Client: The target is a carrier domain-containing protein from Pseudomonadota, with this sequence: MKTETMLIQILESVIGVKKVTGDTRFLDIGGNSLNLVEVLKQIKAKTGVAPSPRLFFDKTRSTVAALSAEIDTLREMSSAAAPVAG

The starting design is a 74-residue minibinder: SEEEKAASRERLIRMFRQILEEIGPQMDKPAYAQMKKDLSAARKSNPSVEDLQKLLEFYREIREELLEEEKASQ

Co-folded model of the target and the binder:
Amino acid sequence: MKTETMLIQILESVIGVKKVTGDTRFLDIGGNSLNLVEVLKQIKAKTGVAPSPRLFFDKTRSTVAALSAEIDTLREMSSAAAPVAG
Amino acid sequence: SEEEKAASRERLIRMFRQILEEIGPQMDKPAYAQMKKDLSAARKSNPSVEDLQKLLEFYREIREELLEEEKASQ
Repeated sequence: MKTETMLIQILESVIGVKKVTGDTRFLDIGGNSLNLVEVLKQIKAKTGVAPSPRLFFDKTRSTVAALSAEIDTLREMSSAAAPVAG
Repeated sequence: SEEEKAASRERLIRMFRQILEEIGPQMDKPAYAQMKKDLSAARKSNPSVEDLQKLLEFYREIREELLEEEKASQ
């Protein structure tokens, strides 16, 4: 599953909204600190990483597309570090 | 007890406010405004100690991130 599709499903489930797209910003659909707790929990459970909570409040970096890209970056960094020999 | 839970919530809310005041100048204005609303909502909604602890952890992560950015720019 694409990270963006996964994140859309999480946001729709936790916040209870529809019509989430890559251009959607977390705060614009009713995101807040309290529901972010659950969103980050689900992202961590599905991907093993979690983006900084700060990004979810950022005007330009809190779009689904931007958050998905950050999740992908964190996954690559975590994967590269984990398989170090010895 | 309910009294111990109330005291714990009050301490955690004070810690939120302190962190928010510390990081506020470095945050985007809309983000800061939303975090202030969330703090006010947490005081009114009587959230669990566990939820407040998780929220405090996230605010601490933001503070650590901003400190790392400041250190990296030195």

How does it sit on the target?

Consultant: The structures and outcomes here are all predictions, with no measured affinities behind them. The binder uses its second and third helices. From helix 2, A31 and M35 lie against target F57, Q34 meets target L27, and D38 hydrogen-bonds to target S33. From helix 3, K54, L55, F58 and I62 cover a largely nonpolar patch that includes target V37, L40 and P53. Binder Y59 and E65 hydrogen-bond to target S33 and S52, respectively, while binder L66 rests on target R54, which forms a salt bridge with binder E69. This design is our first parent sequence, meaning the best so far, against which a mutant is compared.

Client: What does D38F+F58G do? Binder D38 touches target N32 and bonds to the side chain and backbone of S33, while binder F58 contacts target V37, L40 and P53.

Consultant: Predicted affinity decreases sharply, and the mutant has no reliable pose. Phenylalanine cannot make aspartate's hydrogen bonds, while glycine removes a large nonpolar side chain and tends to destabilize helices. Either substitution could be responsible.

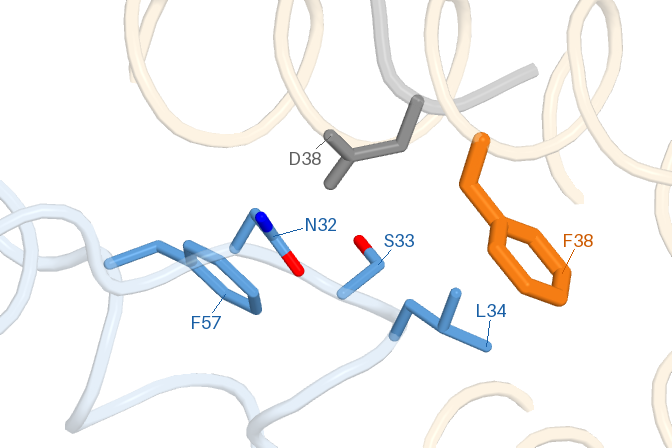
Binder D38F near target N32, S33, L34 and F57, with the old side chain in gray, the new one in orange and target residues in blue. Each close-up shows one of several predicted models, with close polar atoms joined by dashes; the text goes by what most predictions agree on, which may be fewer bonds.

Client: And I62D? This helix 3 isoleucine lies against target P53 and R54.

Consultant: It ranks far lower, with no dependable placement on the target. Although aspartate might seem a partner for arginine, the position probably needs a hydrocarbon surface against the proline ring and the arginine's aliphatic stem.

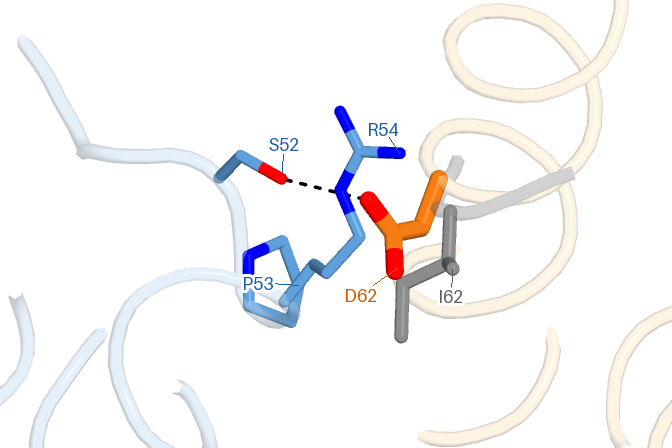
Binder I62D beside target S52, P53 and R54.

Client: E65K changes the helix 3 glutamate that hydrogen-bonds to target S52. What happens?

Consultant: The modelled interface deteriorates severely, leaving the lysine's contacts uncertain. Its side chain cannot accept a hydrogen bond from serine, and it brings positive charge near target R54. Both effects may contribute.

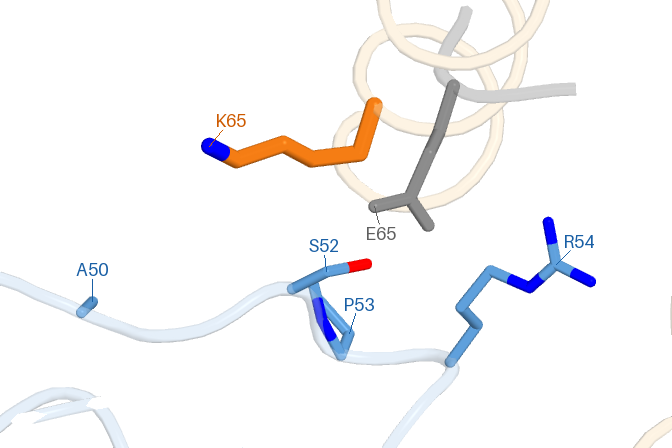
Binder E65K with target A50, S52, P53 and R54.

Client: What about Q34A+M35K in helix 2, where Q34 meets target L27 and M35 meets target F57?

Consultant: The pair is expected to reduce affinity greatly, and no trustworthy arrangement emerges. Alanine may be too short to reach the leucine, and a charged lysine is a less natural neighbor for an aromatic ring than methionine. Their effects cannot be separated here.

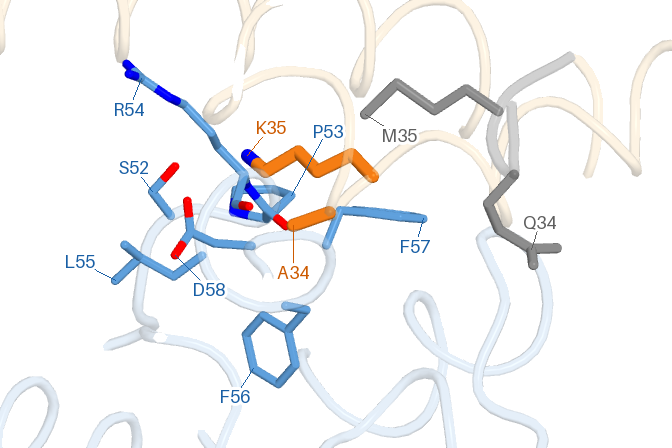
Binder Q34A+M35K laid onto the parent's pose, with target residues S52 through D58.

Client: Suppose binder I62, against target P53 and R54, stays nonpolar with I62L?

Consultant: That mutant is inferior by the score, though the drop is smaller than with aspartate, and its pose is uncertain. Leucine has the same size as isoleucine but branches farther from the backbone. Together, the two mutants suggest that both nonpolar character and shape matter here.

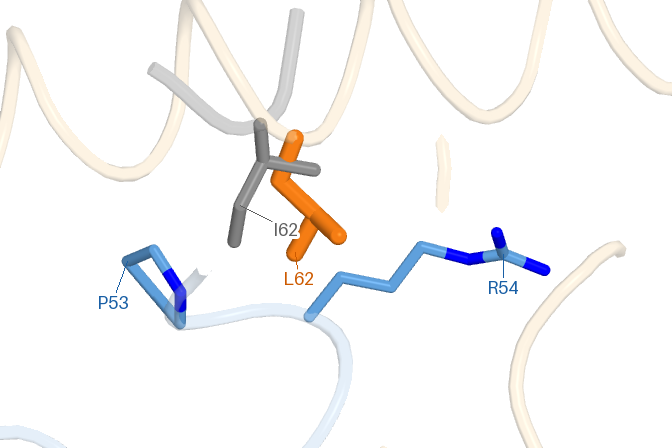
Binder I62L next to target P53 and R54.

Client: Binder D28 sits in a loop, close to the like charge of target D58. How does D28K fare?

Consultant: It ranks far lower and cannot be placed with confidence. Reversing the charge might have relieved a repulsion, so the starting contacts do not explain this result.

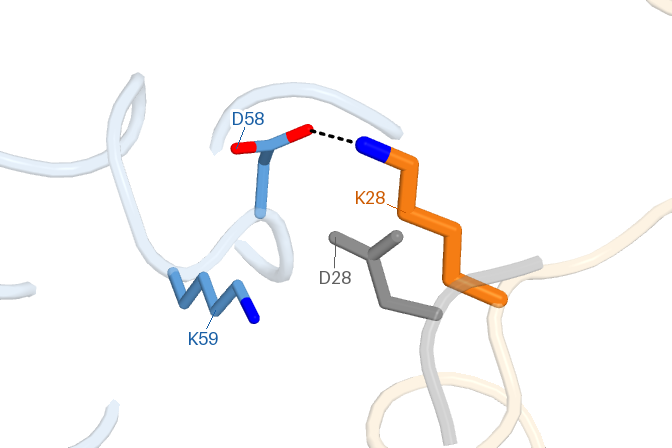
Binder D28K near target D58 and K59.

Client: What of Q34M+F58Y? Binder Q34 touches target L27, and binder F58 lies over target V37, L40 and P53.

Consultant: Predicted affinity decreases, and the docking is unresolved. Tyrosine may push a hydroxyl into nonpolar surroundings, or methionine may be a poor replacement for the glutamine amide. Neither is isolated. The starting design remains the parent sequence.

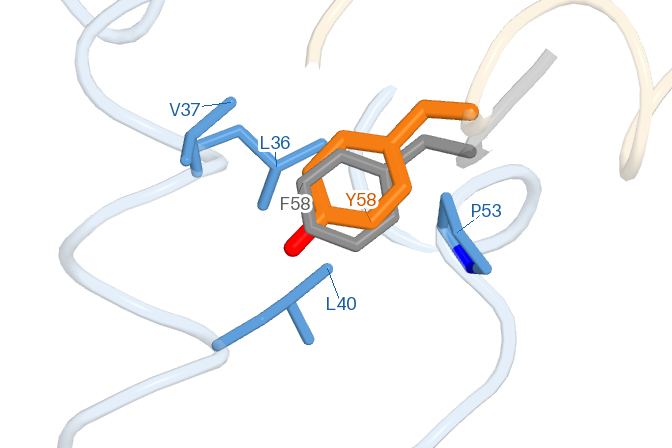
Binder F58Y among target L36, V37, L40 and P53.

Client: How about A41E+E61Q? A41 in helix 2 has no consistent target contact, and E61 in helix 3 only grazes target P53.

Consultant: The modelled interface improves, and this mutant becomes the parent sequence. Binder Q61 now rests against target P53, binder E41 brushes target L34, and binder F58 also reaches target L36. A neutral amide may be easier to settle against proline than a carboxylate, but the gain belongs to the pair.

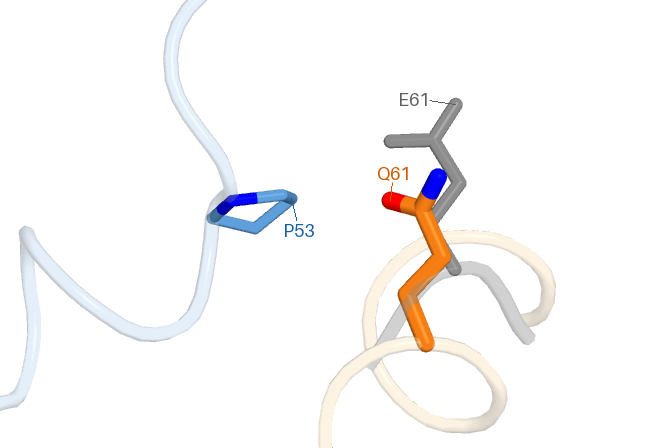
Binder E61Q beside target P53.

Client: In this parent sequence, the binder's loop residue D28 hydrogen-bonds to the backbone of target K59. What does D28P do?

Consultant: It is expected to reduce affinity steeply, with no convincing bound arrangement. Proline cannot supply that side-chain bond, and it restricts the backbone. Given the lysine result too, aspartate may help position this loop against the target.

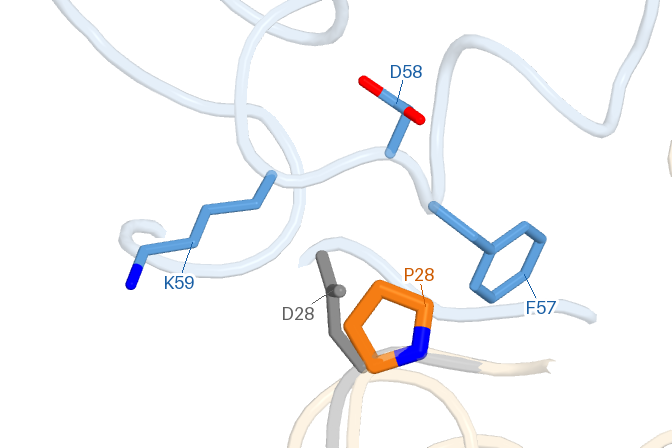
Binder D28P laid onto the parent's pose, near target F57, D58 and K59.

Client: And A42V, at a helix 2 alanine with no lasting contact to the target?

Consultant: Predicted affinity increases, so A42V is carried forward. The valine reaches target L34, and its extra methyl groups plausibly cover nonpolar surface that alanine leaves open.

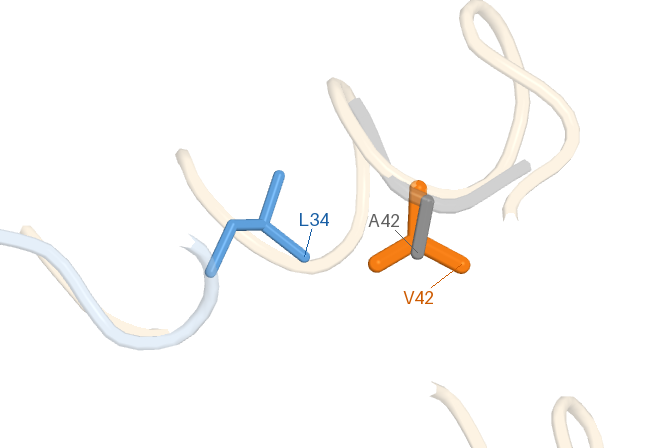
Binder A42V next to target L34.

Client: L55V shortens a helix 3 side chain that touches target S33, L34 and V37. How does it compare?

Consultant: It ranks higher and joins the parent sequence. Binder V55 keeps target S33 and L34 but loses V37. Elsewhere, binder P47 gains contact with target L34 as binder V42 loses it, and binder Q34 parts from target N32. The binder may be settling differently, but these exchanges do not clearly explain the gain.

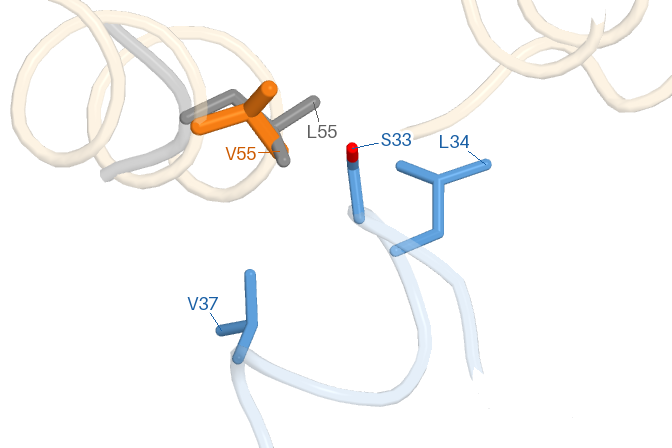
Binder L55V with target S33, L34 and V37.

Client: Then what about V55I+E65D? Binder V55 contacts target S33 and L34, and binder E65 still bonds to target S52.

Consultant: This mutant is superior by the score, and both substitutions are kept. Binder I55 adds target V37 to the valine's contacts, while binder D65 retains the bond to target S52 and also lies against R54. Binder Q34 regains target N32, and binder D38 and V42 now touch target L34 in place of binder P47. Isoleucine may combine valine's branching near the backbone with longer reach, and aspartate may hold the negative charge more snugly. Neither can be credited alone.

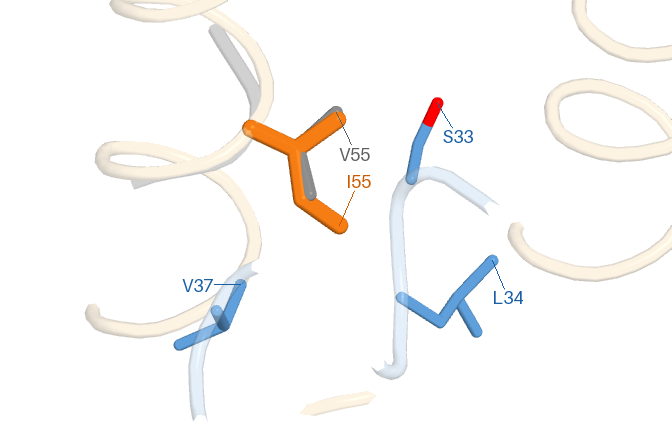
Binder V55I with target S33, L34 and V37.

Client: Binder D38 now touches target N32, S33 and L34, and bonds to the backbone and side chain of S33. What follows from D38N?

Consultant: Predicted affinity decreases greatly, and no pose is well supported. Asparagine is nearly the same size, which points to the carboxylate itself. Target S33 lies at the start of a helix, where exposed backbone NH groups generally favor a negatively charged acceptor.

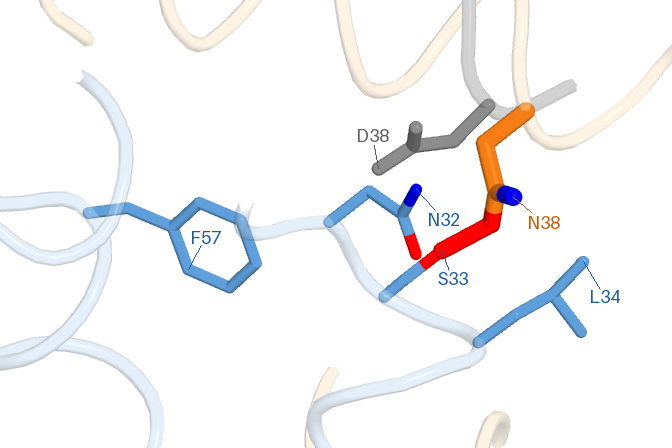
Binder D38N near target N32, S33, L34 and F57.

Client: And D38W, replacing that same partner of target S33?

Consultant: It is far inferior by the score, and its placement is in doubt. Tryptophan cannot reproduce the carboxylate's bonds, and its bulk probably crowds the site as well.

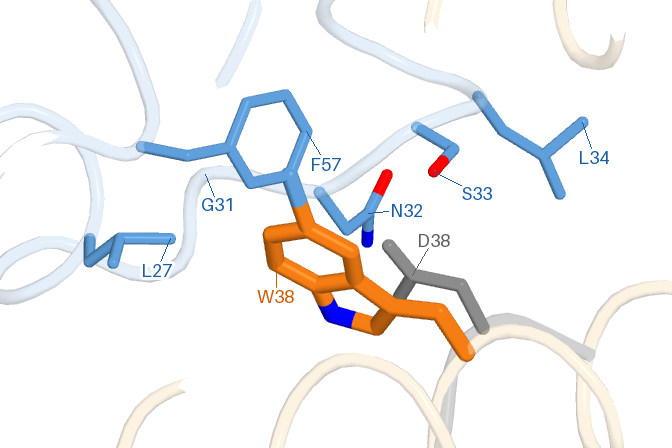
Binder D38W amid target L27, G31, N32, S33, L34 and F57.

Client: What about Q61Y+L66K in helix 3? Q61 rests on target P53, and L66 on target R54.

Consultant: The modelled interface deteriorates badly, with no reliable contacts to inspect. Lysine would put a positive charge beside the arginine, and tyrosine may be too bulky beside the proline. The loss could come from either or both.

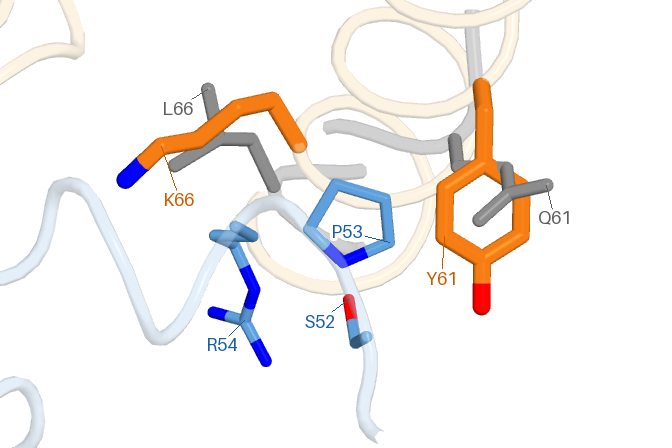
Binder Q61Y+L66K near target S52, P53 and R54.

Client: How does D38T fare, given the binder aspartate's bonds to target S33 and its contacts with target N32 and L34?

Consultant: It ranks far lower. Threonine still touches target S33, but the hydrogen bonds and the contacts with target N32 and L34 are gone. New contacts from binder P47 to target L34 and binder Y59 to target S33 do not compensate. Every replacement at position 38 lacks the carboxylate, which is the likely common problem.

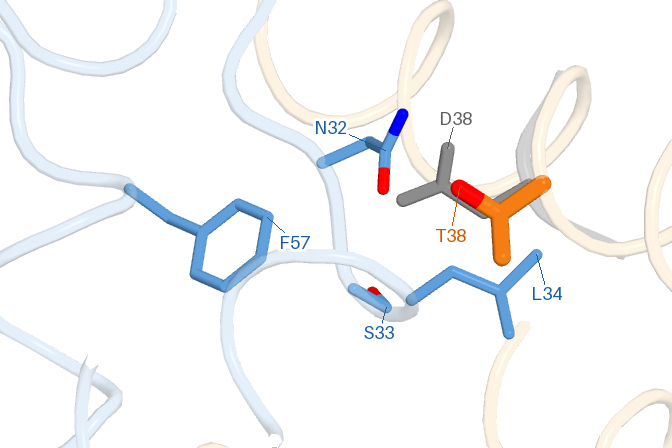
Binder D38T beside target N32, S33, L34 and F57.

Client: And F58I, where the binder's ring spans target L36, V37, L40 and P53?

Consultant: It is expected to reduce affinity, so the parent sequence stays. Isoleucine touches the same target residues. Meanwhile, binder D28 bonds to the backbone of target K59, and binder Y59 gains packing against target S33 as binder I55 loses it. The broad ring probably fills this patch more completely, even though the neighbors are unchanged.

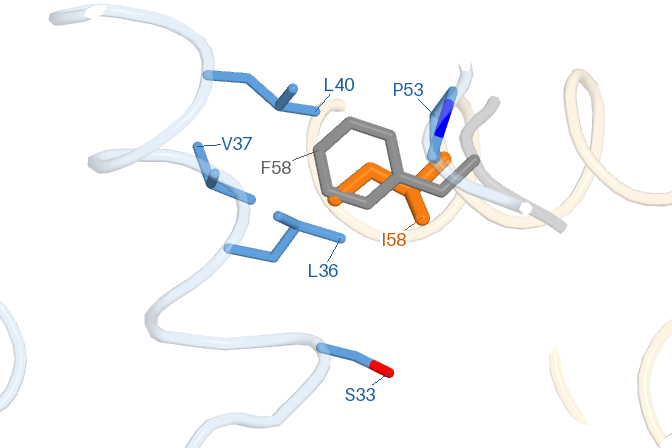
Binder F58I with target S33, L36, V37, L40 and P53.

Client: Which design comes out best overall?

Consultant: The one carrying A41E+A42V+L55I+E61Q+E65D. It ranks far higher than the start, and its interface is predicted with confidence. Its sequence is: SEEEKAASRERLIRMFRQILEEIGPQMDKPAYAQMKKDLSEVRKSNPSVEDLQKILEFYRQIREDLLEEEKASQ

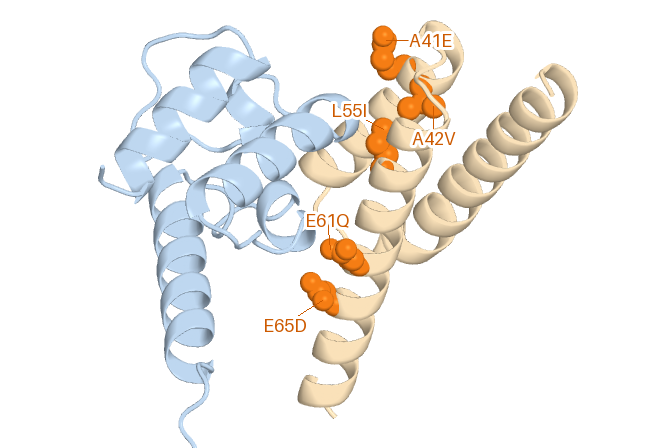
The whole final complex, with the target in pale blue, the binder in pale orange and side chains that differ from the start as orange spheres.

Client: So what does this target want from a binder?

Consultant: The predictions favor a nonpolar center flanked by acidic residues. In the center, they favor phenylalanine at binder position 58 over target L36, V37, L40 and P53, and isoleucine at 62 against target P53, R54 and F57. Branched nonpolar side chains at binder 42 and 55 suit the surface around target L34, while binder A31 and M35 cover target F57.

On one flank, aspartate at binder 38, bonded to target S33, is the clearest preference. On the other, the best model has binder D65 bonded to target S52, binder L66 against target R54, and binder E69 in salt bridges with target R54 and R61. Binder E41 and Q61, against target L34 and P53, are supported only as a pair. Binder D28 is also worth keeping, although its contact comes and goes.

The predictions argue against replacing binder D38, even with asparagine, against lysine or proline at 28, and against lysine at 65. Lysine at 35 or 66 is suspect too, though only from paired substitutions. They also disfavor giving up the ring at 58, or putting aspartate or even leucine at 62.